# A nanobody against the C-terminal helix of TfoX

The nanobody covered a mostly helical surface on the competence protein TfoX from Bacteroidota: the last helix of the sequence shown, its short tail and part of a neighbouring helix, where hydrophobic side chains lay among charged ones. All structures were modelled, and computation alone decided whether a change strengthened, weakened or maintained binding.

Target: MEELSKLPNIGKTLAEKLVLIGIENASQLRNTGTENVFIRLKTVDKDACINMLCAIEGAILGIRWHDLEKVRKEELKAFFRMTNIS

Starting nanobody: QVQLVESGGGLVQAGDSLTLSCAASGRLDNVAAFGWFRQHPGKEREFVASILVRSGRTYYADSVKGRFTISRDDVKNMVYLQMNSLKPEDTAVYYCAALVRPVDGGEVYFEPYWGQGTQVTVSS

Backbone model:
């Protein structure tokens, strides 16, 4: 949890949720990958939002989520929409 | 503006494999993602798999991970779902979906287009 909170975009609340789903450090976060982490996160947080998805990607890349490439941000939004339609 | 036609469904035995196909046509230049969904009797449609058009990255529901593979042939405009080790629980109507980019750059609400669905029935 402490290591996760040192990453950009990850505050205490998000770090706690990541630990709940078995992601305890930056290496596990990177190895699991943004979209797979988010899929797992939704099992414990049905209100997980697009901002959390972007936060995870930025944390993996070591950048603020506002600095994500436009094309990658669009991909994440499409992924978010795909996993939330029914 | 996007048309999707699924095929390849049918009746199979538990443990069998089956390949679903989705023929995409129309205005495909703005499609951001393709996906497969399924609807069990009496339930809402649920996500199965997706593929992002630009990167080719793929994502799966936990219930199918390791057994199903989504792929694309962008020359033929086909999307496939390879289903291996089928279980009776996989019995559902399977739908192909496409997400089209919003025109105005709002980007939160990609428009989904759906096929008519194809039935997969897995007997024990």
């Amino acid at each position: 949890m402490e290591e996760l909170s040192k990453l950009p975009n990850i505050g205490k609340t998000l770090a706690e949720k990541l630990v709940l789903i078995g992601i305890e450090n930056a290496s596990q976060l990177r190895n699991t990958g943004t979209e797979n982490v988010f899929i797992r996160l939704k099992t414990v947080d049905k209100d997980a939002c697009i901002n959390m998805l972007c936060a995870i990607e930025g944390a993996i890349l070591g950048i603020r989520w506002h600095d994500l490439e436009k094309v990658r941000k669009e991909e994440l939004k499409a992924f978010f929409r795909m996993t939330n339609i029914s | 503006q996007v048309q999707l036609v699924e095929s390849g469904g049918g009746l199979v035995q538990a443990g069998d494999s089956l390949t679903l196909s989705c023929a995409a046509s129309g205005r495909l230049d703005n499609v951001a993602a393709f996906g497969w969904f399924r609807q069990h009797p009496g339930k809402e449609r649920e996500f199965v798999a997706s593929i992002l058009v630009r990167s080719g990255r793929t994502y799966y529901a936990d219930s199918v991970k390791g057994r199903f593979t989504i792929s694309r042939d962008d020359v033929k405009n086909m999307v496939y779902l390879q289903m291996n080790s089928l279980k009776p629980e996989d019995t559902a109507v399977y739908y192909c979906a496409a997400l089209v980019r919003p025109v105005d750059g709002g980007e939160v609400y990609f428009e989904p287009y759906w096929g008519q669905g194809t039935q997969v029935t897995v007997s024990s």

Numbering runs sequentially along each chain, without an antibody scheme. Each variant was built on and compared with the best design so far, called the reference.

## Around the target's M82 and R81

The first variant combined G35->R in CDR1 with P112->W in CDR3. The glycine had grazed the target's M82, and the proline had rested against its R81. The pair ranked far lower, and no reliable pose emerged. Two bulky side chains may have crowded the interface, but their effects could not be separated.

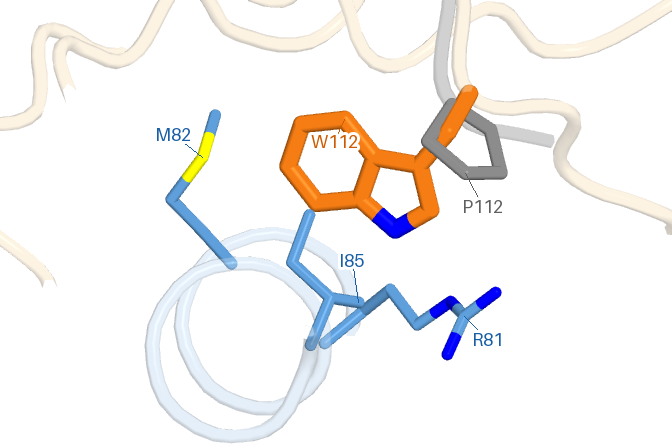
P112->W laid onto the earlier pose near target R81, M82 and I85, with the old side chain gray, the new one orange and target residues blue. Here and below, any dashes link polar atoms that lie close in one sampled model; only those that persist from model to model count as bonds in the text.

G35->L changed only the glycine beside the target's M82. It was inferior by the score, again without a dependable pose, suggesting little room for a side chain there.

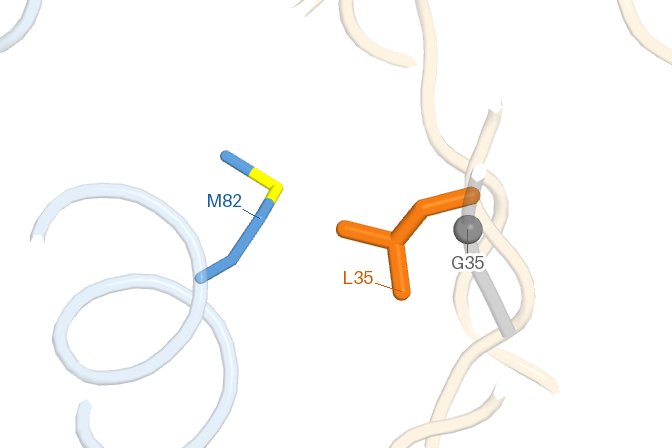
G35->L beside target M82.

## The CDR loops at and beyond the contact surface

P102->E replaced a CDR3 proline that had no lasting contact with the target. This variant ranked higher and became the reference. The glutamate made no lasting contact either, so the interface offered no explanation.

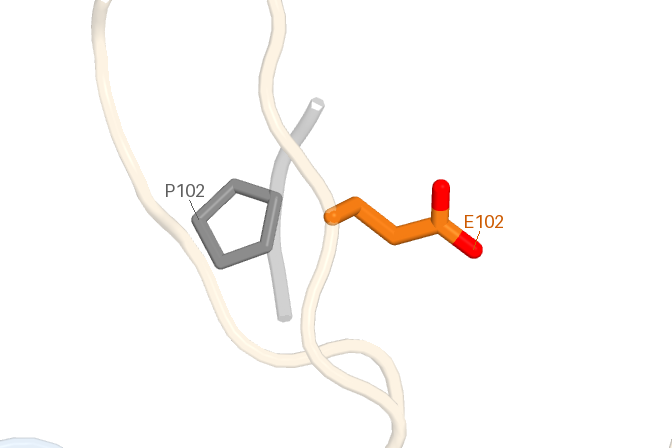
P102->E, with no target residue close enough to draw.

F34->Y added a hydroxyl to a CDR1 residue that only brushed the target's M82. The ranking hardly moved, and phenylalanine stayed. Tyrosine made the same marginal contact.

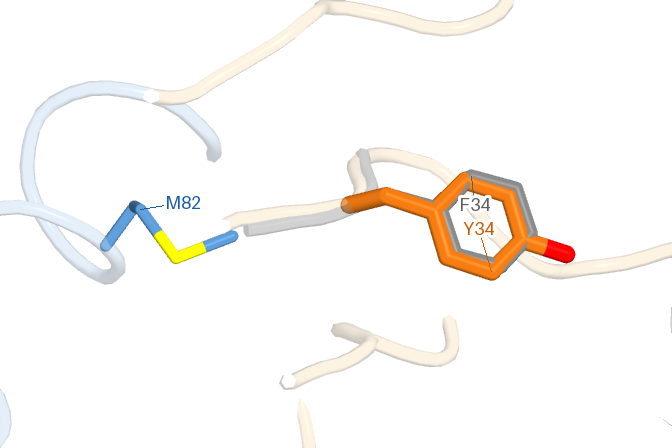
F34->Y near target M82.

Also in CDR1, N30->S altered a residue with no regular partner on the target. It ranked about level and was not kept. Serine likewise found no partner.

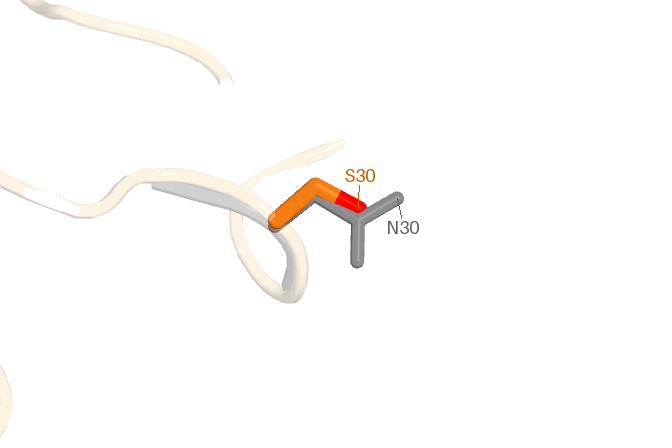
N30->S, with no target residue within drawing range.

## The helix face from E74 to M82

L52->Y in CDR2 came with V108->T in CDR3. The leucine had packed against the target's E75 and F79, while the valine had skimmed its E74. Together they ranked lower. Tyrosine kept that packing and hydrogen-bonded to the target's E35 and E75 backbone, but threonine made no steady contact, and the binder's S55 lost its backbone hydrogen bond to E75. The new bonds did not add up to a gain, though neither replacement could be blamed alone.

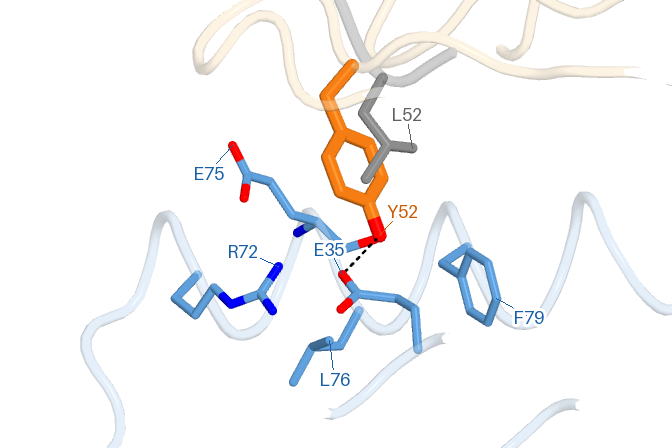
L52->Y among target E35, R72, E75, L76 and F79.

G35->V put a branched side chain on the glycine bordering the target's M82. The result was inferior by the score. Valine did pack on M82, as did the binder's A33 and L52, but framework residues F37 and F47 lost hold of it. As with the larger replacements here, the side chain probably intruded on space the methionine needed.

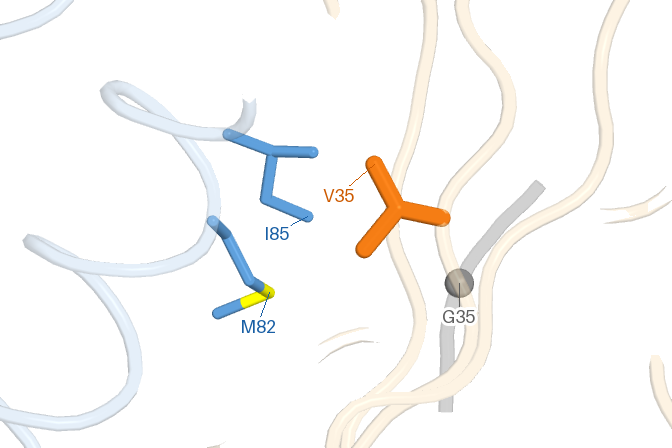
G35->V with target M82 and I85.

R57->D reversed a CDR2 charge that had formed a salt bridge with the target's E35 while lying close to its positive R72. The ranking was essentially unchanged, and arginine stayed. Aspartate had no steady contact, while the binder's R54 gained a salt bridge to the target's E75. Removing an attraction and a repulsion together may have evened out.

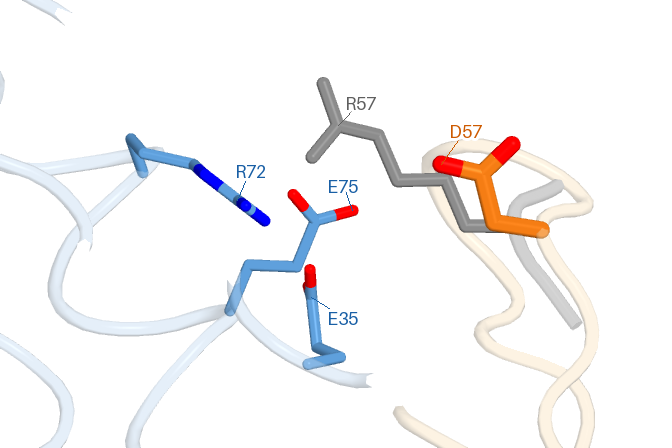
R57->D near target E35, R72 and E75.

L99->W enlarged a CDR3 residue that had nestled against the target's A78, R81 and M82. The variant ranked far lower. Tryptophan reached R81 and M82 but not A78, and the binder's F47 lost M82. The rigid ring was probably a poor fit for the shallow surface over the alanine.

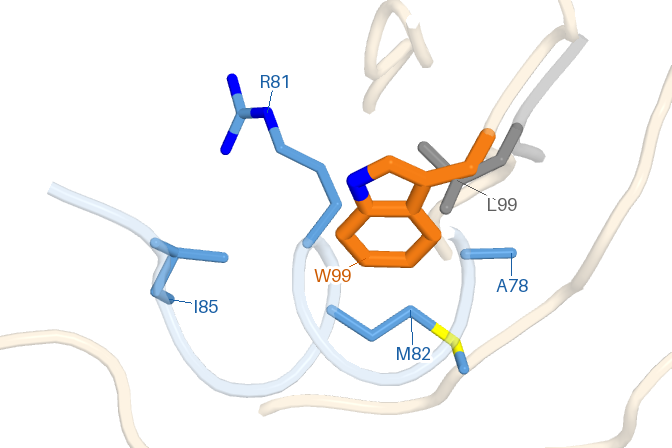
L99->W against target A78, R81, M82 and I85.

L52->E placed an acid where leucine had lain against the target's E75 and F79. It proved superior by the score and was carried forward. The glutamate itself gave up that packing and sat near the target's E35, a like charge, and the binder's S55 lost its hydrogen bonds to E75. However, the binder's R57 now formed a salt bridge with E75, and its P112 reached the target's I85. Any benefit was probably indirect, arising from these rearrangements.

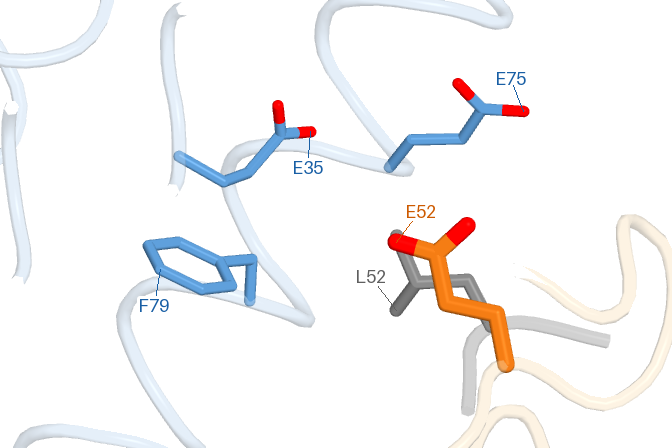
L52->E near target E35, E75 and F79.

V108->I and F110->D changed CDR3 together. The valine had by now been packing on the target's E74; the phenylalanine had covered its K77, A78 and R81, with a backbone hydrogen bond to R81. This combination was far inferior by the score. Isoleucine only grazed R81, and aspartate formed a salt bridge with it but lost K77, A78 and the backbone bond. The binder's L99 also lost A78. An exposed ion pair plausibly could not replace broad aromatic packing, although neither replacement was tested alone.

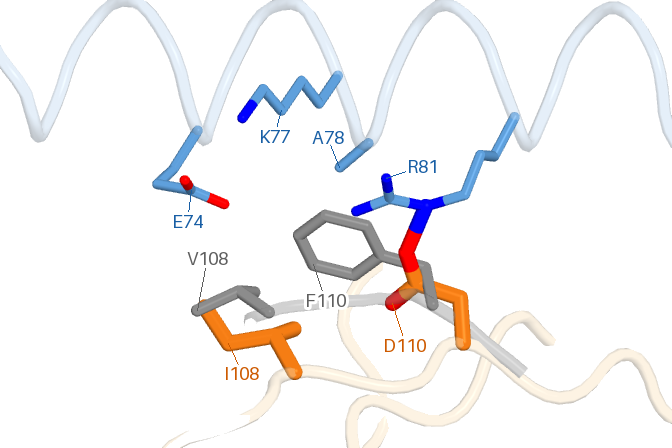
F110->D and V108->I along target E74, K77, A78 and R81.

## CDR1, CDR2 and CDR3 around the target's A78 and F79

F34->Y was tried again on the current reference, where the phenylalanine still scarcely met the target's M82. It ranked about the same and was left out. Tyrosine remained peripheral, though the binder's P112 lost contact with the target's I85.

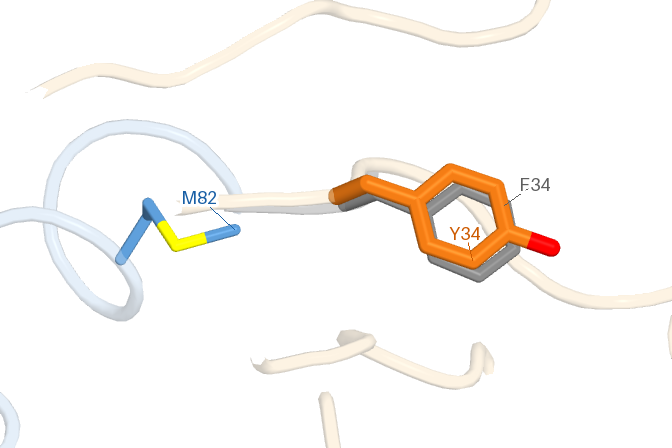
F34->Y beside target M82 in the later reference.

A33->Y in CDR1 and S50->I in CDR2 enlarged two small residues. Alanine had just reached the target's M82, and serine had packed against it. The pair ranked higher, giving a new reference. Tyrosine spread over the target's A78, F79 and M82, and isoleucine contacted F79 and M82. The binder's F47 moved from M82 to the target's I39, and its Y59 lost a hydrogen bond to the target's E35. Fuller burial of the hydrophobic patch was the likely benefit, attributable only to the two together.

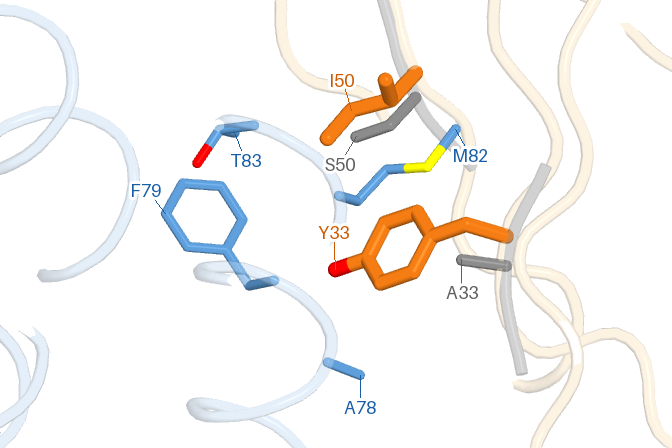
A33->Y and S50->I with target A78, F79, M82 and T83.

F34->I removed the ring from the position at the fringe of the target's M82. It left the ranking much as it was and was not adopted. Isoleucine was equally marginal, consistent with a minor interface role, although the binder's F110 lost its contacts with the target's R81.

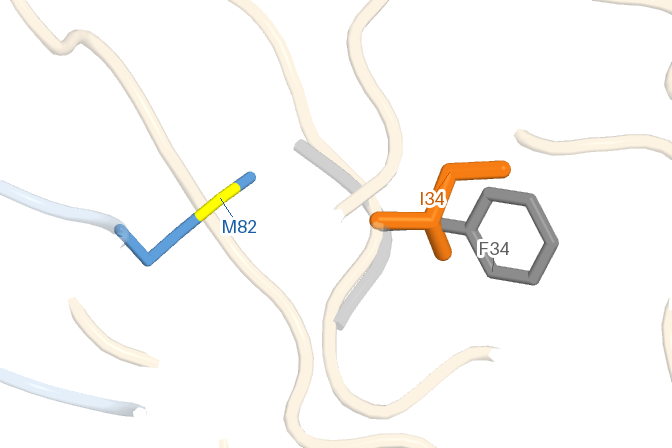
F34->I near target M82.

R57->K kept the charge of a residue that had paired with the target's E75 and lain near its R72. The two designs ranked about equally, so arginine remained. Lysine made no steady contact, which suggested, as aspartate had, that this position contributed little overall.

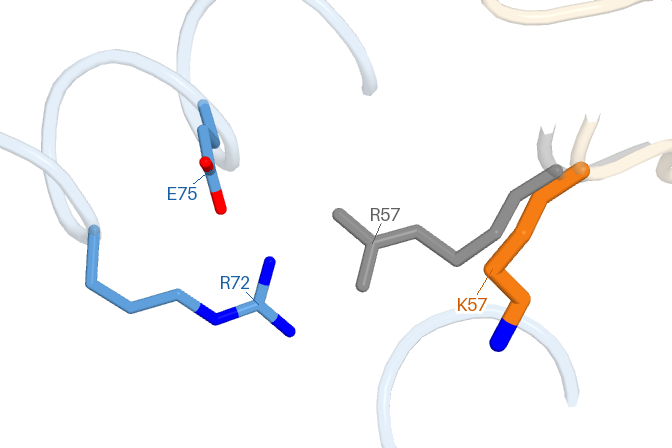
R57->K near target R72 and E75.

L99->I moved the branch point of the leucine that had contacted the target's A78, R81 and M82. The variant ranked far lower. The pose shifted, isoleucine retained only M82, and the binder's Y33 and I50 lost the target's A78 and F79, respectively. With tryptophan also losing A78, the site appeared to need leucine's shape as well as its hydrophobicity.

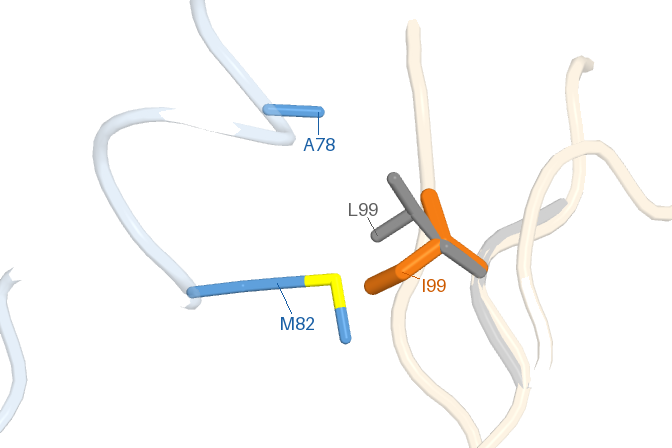
L99->I with target A78 and M82, the old binder laid onto the new pose.

## The whole interface

The best design carried A33->Y, S50->I, L52->E and P102->E. It ranked far higher than the starting nanobody, with a confidently predicted interface.

Final nanobody: QVQLVESGGGLVQAGDSLTLSCAASGRLDNVAYFGWFRQHPGKEREFVAIIEVRSGRTYYADSVKGRFTISRDDVKNMVYLQMNSLKPEDTAVYYCAALVREVDGGEVYFEPYWGQGTQVTVSS

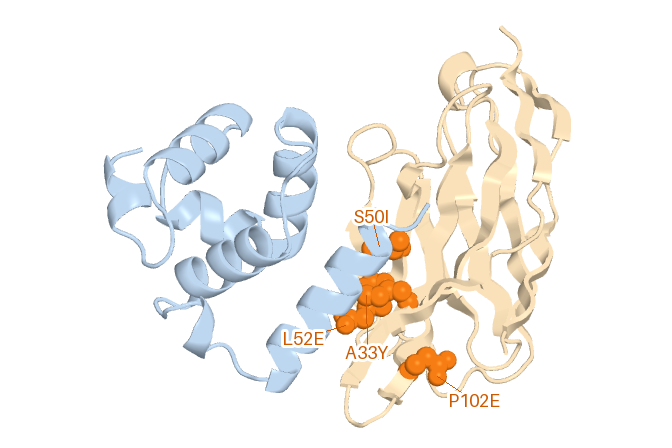
The final complex, with the target pale blue, the binder pale orange and side chains that differ from the start as orange spheres.

The predictions favored close hydrophobic packing over the target's A78, F79 and M82. On the binder, that meant leucine at 99, the Y33 and I50 pair, and glycine at 35, apparently to leave room for the methionine. The ring of the binder's F110 covered the target's K77, A78 and R81. Around this core, the binder's F37, P112 and W114 met the target's I85, its F47 and Y59 met I39, and its R101 paired with E74, though none was tested individually.

Glutamates at binder positions 52 and 102 were favored without a direct contact to explain them, while positions 30, 34 and 57 tolerated the replacements tried. The predictions argued against adding a side chain at 35, reshaping L99 or, less certainly, trading the ring at 110 for a charge.